A tryptophan on a loop of the target, flanked by a proline and a nearby phenylalanine, was the most distinctive residue of the site. The target was a pyridoxamine 5'-phosphate oxidase putative domain-containing protein from the Terrabacteria group, and the binder was a 121-residue nanobody. Nothing was measured: all structures and effects on binding were computed predictions.

Target sequence: MLEKSTTLTKGLLEIMPDPQPVTIVSVEGNPAHVVNTWSDSVQVIDDQTFLIPAAGMRSIEADVQKKSSPLTIAFGSKKFAGTDGMGRGYHVHATGEFLASGEYFDQMKANFPWLREVLVVHVTDVEQKI

Starting nanobody, numbered sequentially rather than by an antibody scheme: QWQLVESGGGLVQAGGSLRLSCTASGFTFSSYNTGWYRQTAGNEREWVAQILPYGSAHYADSVKGRFTISRDNAKNTVYLQMNSLKPEDTAVYYCTANVQIRGTIPPLSYWGQGTPVTVSS

Structure prediction before any mutation:
């Protein structure tokens, strides 16, 4: 049964430590703006909030800061069973903010000293797709 | 109990090379971000390089192209190959390991005792 929730689900939290590509999409651009990161760089704060260290991501930063654009974030791993064999995948719909200072920034900088900013992701909903 | 033990420091002439090693005992590196900082007397520690568990490497601008970080998870060891050394690379080099435990802020961080490197002109 595919998971749907307004919070981070157990199934998604299980796959996040696996170092797979994570795709972040904003539809403000034409074509849409797309950036990538790694799942094992994600830091979960609570059941609706996680942090991503950003070195670049300038296109979605502009979308988020200027227009409060929603984000779609795709996670997946072939190491975990989904609904149809090995392979589990999610779409996370969220809002975000980019921070260059503050408590989240300082803590993420300690773990990822190369980062320039932190993307704070505020989860709106989580949908399991496979 | 845990330990990080650095080795490979010493005195070298400018233009020379050194290879630093850092071996963990009491815990397993495989899930940790590992890296190097350096410090001169009277100054704050400066980040040098980091390598993530699956091999993604990052460098401070001051060392890009000259230093290479690598890791051997089977040996619980991280390496810093330092080439084309300059007198300004003179510092005590510290190995670090850190991991983000889910729901925990700040991350767990471990530091070695440091290994001194002196680059003479």
């Amino acid at each position: 049964m595919l998971e749907k929730s307004t919070t981070l689900t157990k199934g998604l939290l299980e796959i996040m430590p696996d170092p797979q590509p994570v795709t972040i999409v904003s539809v403000e651009g034409n074509p849409a703006h797309v950036v990538n990161t790694w799942s094992d760089s994600v830091q979960v704060i609570d059941d609706q909030t996680f942090l991503i260290p950003a070195a670049g991501m300038r296109s979605i930063e502009a979308d988020v800061q200027k227009k409060s654009s929603p984000l779609t974030i795709a996670f997946g791993s072939k190491k975990f069973a989904g609904t149809d064999g090995m392979g589990r995948g999610y779409h996370v719909h969220a809002t975000g903010e980019f921070l260059a200072s503050g408590e989240y920034f300082d803590q993420m900088k300690a773990n990822f000293p190369w980062l320039r900013e932190v993307l704070v992701v505020h989860v709106t909903d989580v949908e399991q797709k496979i | 109990q845990w330990q990080l033990v650095e080795s490979g420091g010493g005195l070298v002439q400018a233009g020379g090379s050194l290879r630093l090693s850092c071996t963990a005992s009491g815990f397993t590196f495989s899930s940790y971000n590992t890296g190097w900082y350096r410090q001169t007397a009277g100054n704050e520690r400066e980040w040098v390089a980091q390598i993530l568990p699956y091999g993604s490497a990052h460098y401070a601008d001051s060392v890009k192209g000259r230093f290479t970080i690598s890791r051997d998870n089977a040996k619980n060891t991280v390496y810093l190959q330092m080439n084309s050394l300059k007198p300004e690379d003179t510092a005590v080099y510290y190995c670090t390991a850190n991991v983000q435990i889910r729901g925990t802020i700040p991350p767990l961080s471990y530091w070695g005792q440091g290994t001194p490197v002196t680059v003479s002109s």

In the starting model, the binder's framework W47 and CDR2 residues Q50 and H58 gathered around that tryptophan, W114. Binder N33, Q50, N98 and P107 met target N111, while CDR3 also reached target L13, Q43, I45 and Q107.

The first candidate, N98S/P107L in CDR3, had a negative predicted effect. Both original residues had rested against target N111, and the variant could not be placed reliably. A shorter side chain at 98 or the loss of proline's backbone restraint at 107 may have loosened that fit, but the two were not separated.

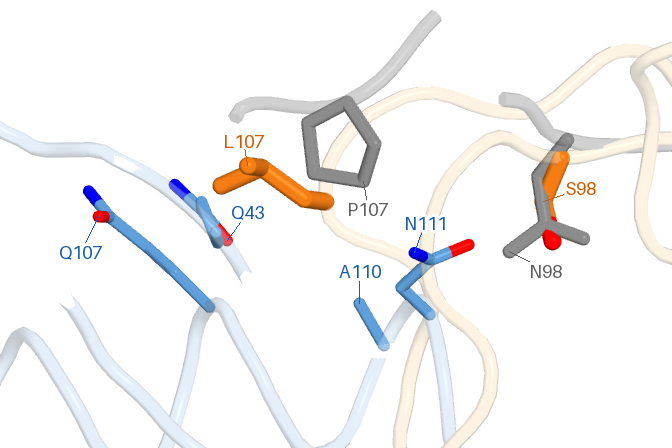
N98S/P107L overlaid on the earlier pose, with old side chains in gray, new ones in orange and target Q43, Q107, A110 and N111 in blue. In every panel, a dashed line is a polar contact in that particular model; some don't hold up in repeat predictions, and the text doesn't count them.

H58F/I105N, also made from the starting design, was predicted to be harmful. Binder H58 had lain against target W114, and binder I105 against target I45 and Q107. The pair removed a polar ring edge at one contact and a hydrophobic side chain at the other. With no dependable model of the complex, either could have been responsible.

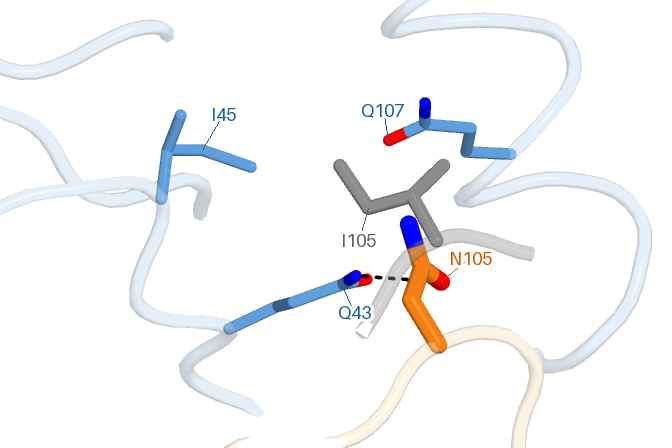
I105N beside target Q43, I45 and Q107.

Y54P in CDR2 gave a predicted gain. The tyrosine had touched target P19; proline kept that contact and added target W38, while binder S56 gained a hydrogen bond to W38. Proline rings often sit well against aromatic faces, and the restricted backbone may also have positioned S56. The substitution was carried forward.

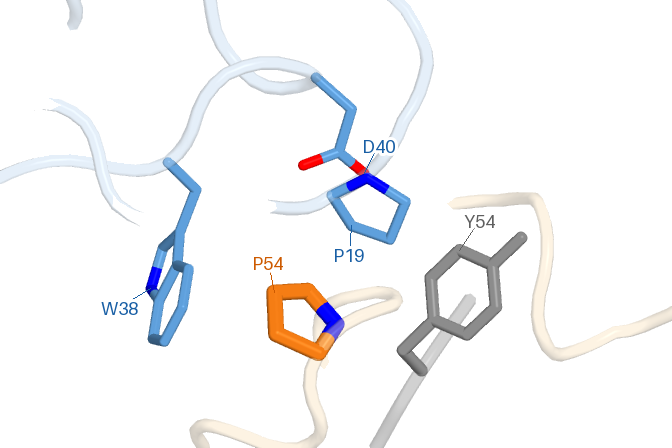
Y54P with target P19, W38 and D40.

For P54G/H58F, the predicted effect was strongly negative, and no reliable binding arrangement emerged. Glycine removed the ring that had met target P19 and W38 and probably made CDR2 more flexible. Phenylalanine changed a partner of target W114 at the same time, so the loss could not be assigned to glycine alone.

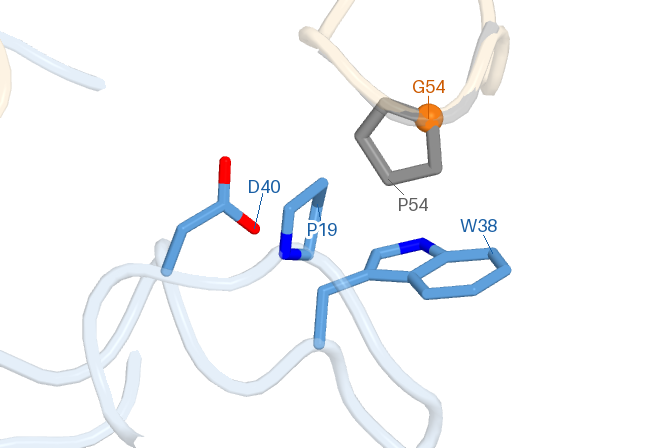
P54G overlaid on the earlier pose, near target P19, W38 and D40.

I105V/P106K in CDR3 was predicted to be helpful. Binder I105 had leaned on target Q107, whereas the smaller valine only grazed target Q43 and Q107. Neither proline nor lysine at 106 held a lasting contact with the target. The contacts did not explain the gain, and both substitutions entered the best design so far.

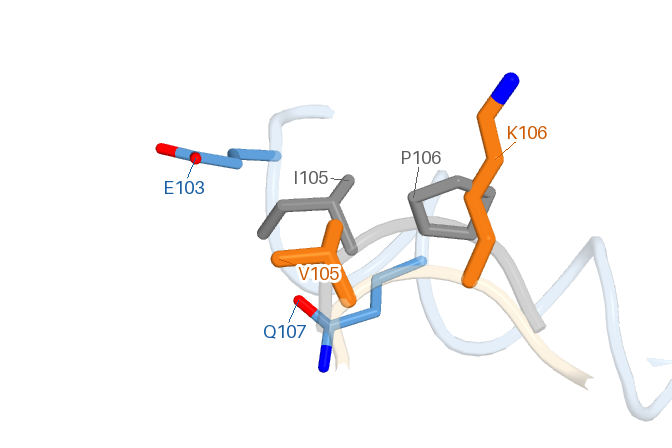
I105V/P106K with target E103 and Q107.

Q50N brought a large predicted loss. The binder's glutamine had formed hydrogen bonds to the backbone of target N111 and to target W114, while lying against target P113 and W114. Asparagine offers the same amide on a side chain shorter by one carbon, yet the variant had no trustworthy pose. This suggested that the amide needed glutamine's reach to meet its partners.

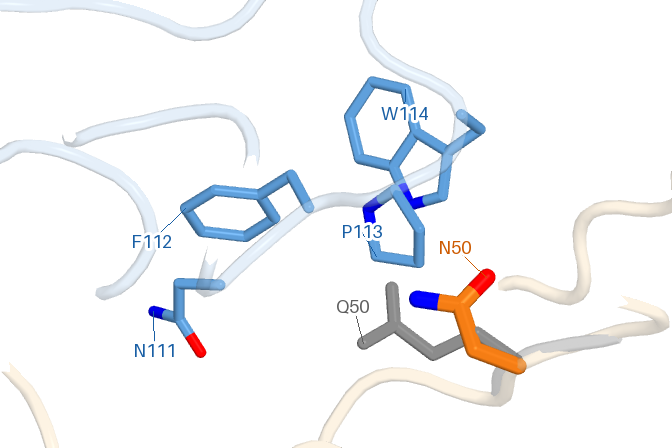
Q50N overlaid on the earlier pose, beside target N111, F112, P113 and W114.

The candidate P54L/H58Y was predicted to be very harmful. Leucine kept target P19 but touched target D40 in place of W38, and tyrosine still lay against target W114. Binder S56 lost its hydrogen bond to target W38, and binder R102 lost contact with target L13. Withdrawal from W38 was a plausible cause, although a cost from the larger ring at 58 could not be excluded.

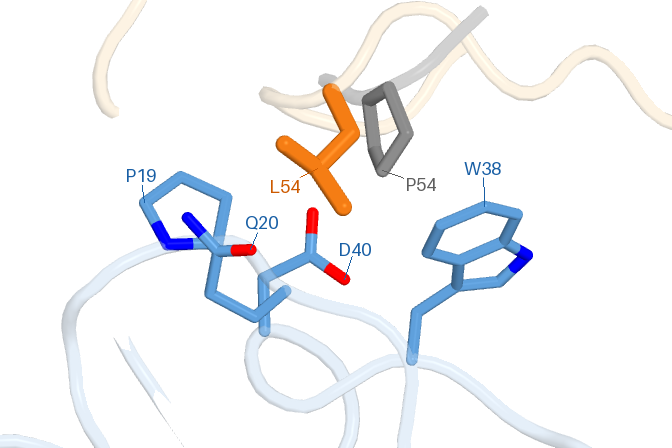
P54L among target P19, Q20, W38 and D40.

The predicted effect of P53R in CDR2 was positive. Proline had only brushed target D40. Arginine formed a salt bridge with that carboxylate, donated a hydrogen bond to the backbone of target P17 and lay along target P19. Its length and positive charge appeared to suit this patch well enough to outweigh losses elsewhere: the hydrogen bonds from binder N33 to target N111, and the contact of binder Q50 with target P113. R53 joined the best design so far.

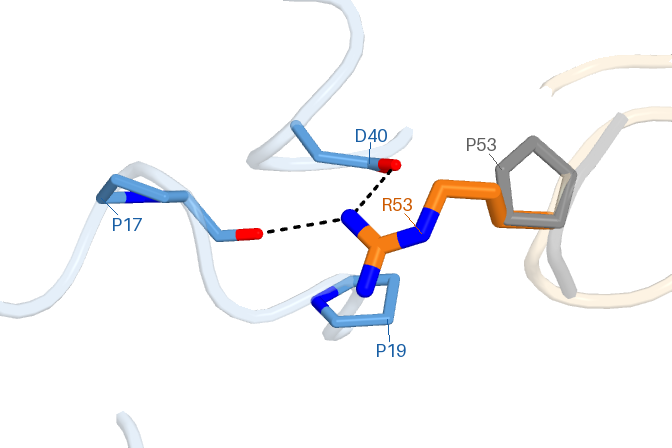
P53R with target P17, P19 and D40.

On that background, P54S produced a large predicted loss. Serine still touched target W38 and made hydrogen bonds to target D40, and CDR3 gained contacts with target V44 and Y104. However, binder positions 53 and 54 both came away from target P19, and binder S56 lost its hydrogen bond and packing with W38. The added contacts apparently did not make up for the disturbed fit around P19 and W38.

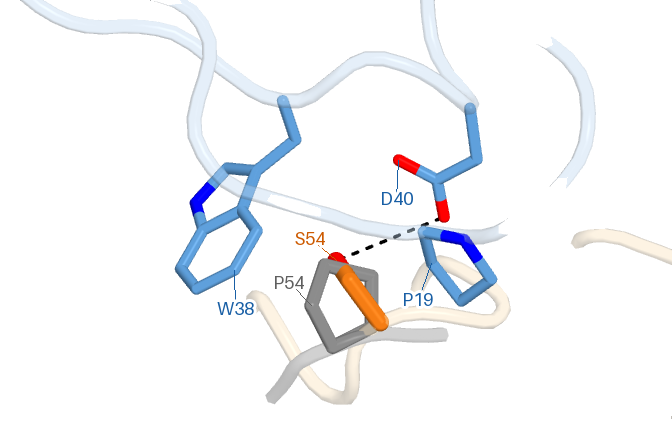
P54S beside target P19, W38 and D40.

P54I had a strongly negative predicted effect. Like proline, isoleucine touched target P19 and W38, so the visible differences lay elsewhere. Binder S56 lost its hold on W38, and binder N98 traded a hydrogen bond to the backbone of target N111 for a packing contact, while binder R53 added packing against target D40. A hydrophobic side chain at 54 seemed insufficient without the loop shape that proline imposed.

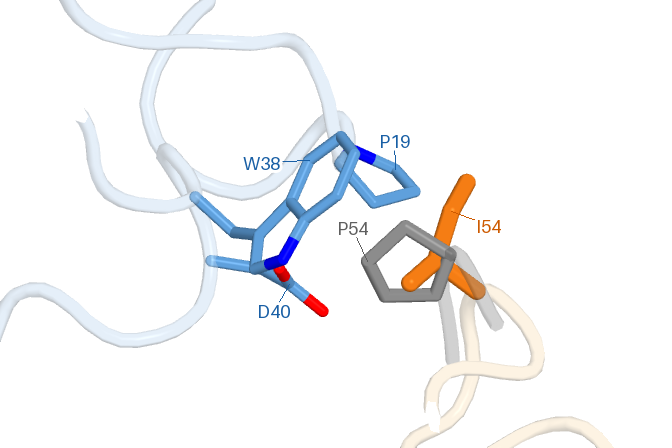
P54I with target P19, W38 and D40.

A large predicted loss followed from H58I. Histidine had rested on target W114, and with isoleucine the complex could not be modelled with confidence. Because this substitution came alone, it showed that position 58 was sensitive in its own right. A flat ring probably matched the indole better than a branched aliphatic group did.

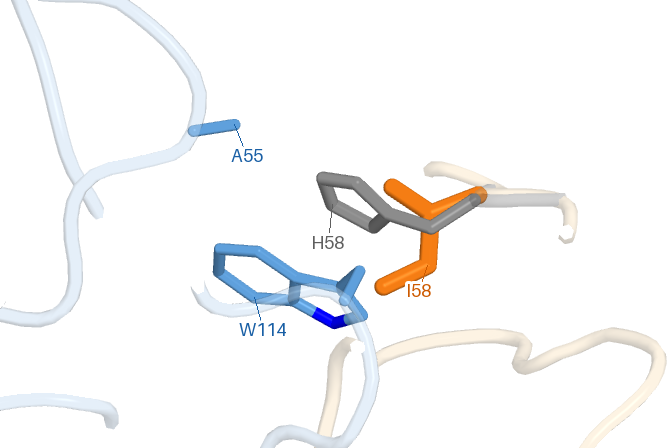
H58I overlaid on the earlier pose, near target A55 and W114.

Q50F/L52F was predicted to be highly harmful. Binder Q50 had been hydrogen-bonded to target W114 and the N111 backbone, and binder L52 had sat against target F112. A phenylalanine side chain cannot make those bonds, and the two added rings may have crowded the target loop. The variant's placement was too uncertain to check either idea.

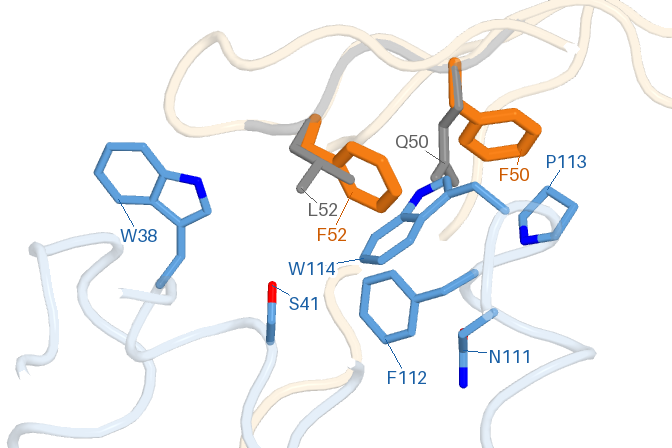
Q50F/L52F overlaid on the earlier pose, with target W38, S41, N111, F112, P113 and W114.

With P54V, the predicted effect was negative. Valine preserved the contacts with target P19 and W38, and binder Q100 picked up target F112, but binder S56 again lost its hydrogen bond and packing with W38. The penalty was smaller than for serine or isoleucine, perhaps because valine is nonpolar and close to proline in size. Among the residues at 54 that gave a usable model, only proline supported that hydrogen bond.

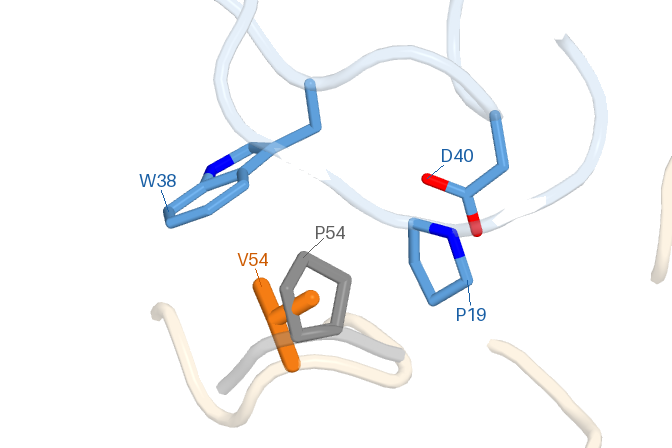
P54V next to target P19, W38 and D40.

N33S/S56T, spanning CDR1 and CDR2, gave a large predicted loss. Binder N33 had been in marginal contact with target F112, and serine found no stable partner. Threonine at 56 kept the hydrogen bond to target W38 but not the packing. Binder Q50 also stopped packing against target W114, and binder N98 lost its hydrogen bonds to target N111. Two modest changes seemed to have shifted the wider interface, with the share of each unknown.

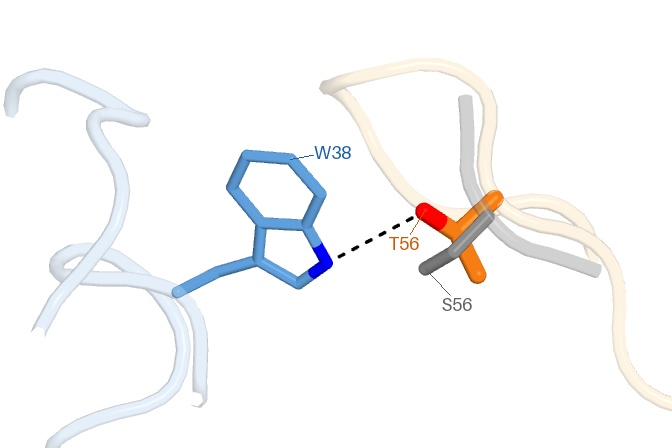
S56T beside target W38.

V99D in CDR3 was predicted to be harmful. Valine and aspartate alike only skimmed target N111, but the neighbouring contacts changed. Binder N98 lost its hydrogen bonds to N111 and binder Q100 left target Q43, while binder I101 moved against both target residues and binder R102 bonded to the backbone of target D40. The new charge may have rearranged CDR3 at the expense of the N98 bonds.

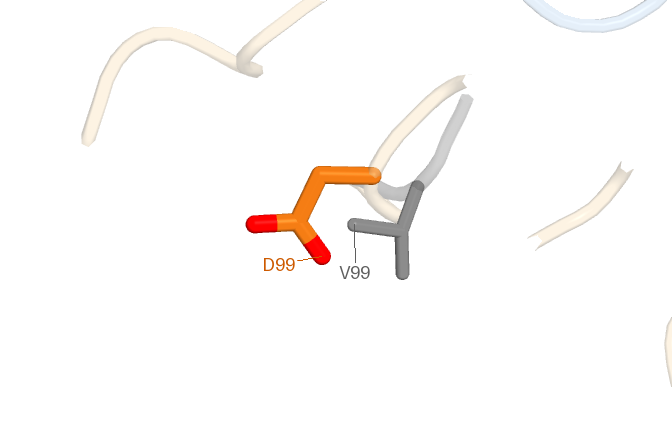
V99D, with no target residue close enough to be drawn.

The predicted effect of N33R in CDR1 was strongly negative. Where asparagine had scarcely reached target F112, arginine pressed against target N111 and F112 and made a hydrogen bond to N111. Meanwhile, binder N98 lost its bond to the N111 backbone, and binder S56 its packing against target W38. The long side chain may have made its own contacts by displacing more useful ones.

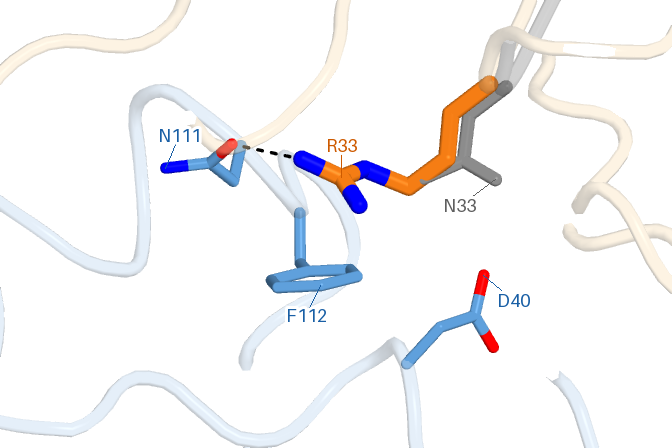
N33R with target D40, N111 and F112.

The best design overall carried P53R/Y54P/I105V/P106K. It showed a large predicted gain over the start, and its interface was modelled with confidence.

Final sequence: QWQLVESGGGLVQAGGSLRLSCTASGFTFSSYNTGWYRQTAGNEREWVAQILRPGSAHYADSVKGRFTISRDNAKNTVYLQMNSLKPEDTAVYYCTANVQIRGTVKPLSYWGQGTPVTVSS

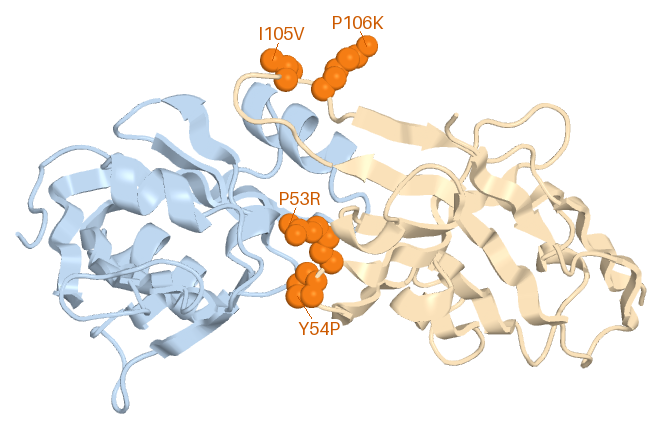
The whole final complex, with the target in pale blue, the binder in pale orange and the side chains that differ from the start as orange spheres.

The predictions favored a binder that engaged both target tryptophans, largely through CDR2. Around target W114 and its neighbours P113 and F112, this meant binder W47 and L52 for packing, a histidine ring at 58, and a glutamine at 50 long enough to bond to W114 and the target N111 backbone. Around target W38 and P19, they favored proline at 54 with a small hydrogen-bonding serine at 56, and beside these an arginine at 53 to pair with target D40.

In CDR3, the favored design held target N111 through binder N98 and P107, with binder Q100, R102 and V105 against target Q43, L13 and Q107, respectively. V105 and K106 were supported only as a pair. The predictions argued against shortening Q50, replacing P54, or introducing isoleucine at 58, aspartate at 99 or arginine at 33. New contacts elsewhere brought no predicted benefit when they came at the cost of the hydrogen bonds from binder S56 to target W38 or from binder N98 to target N111.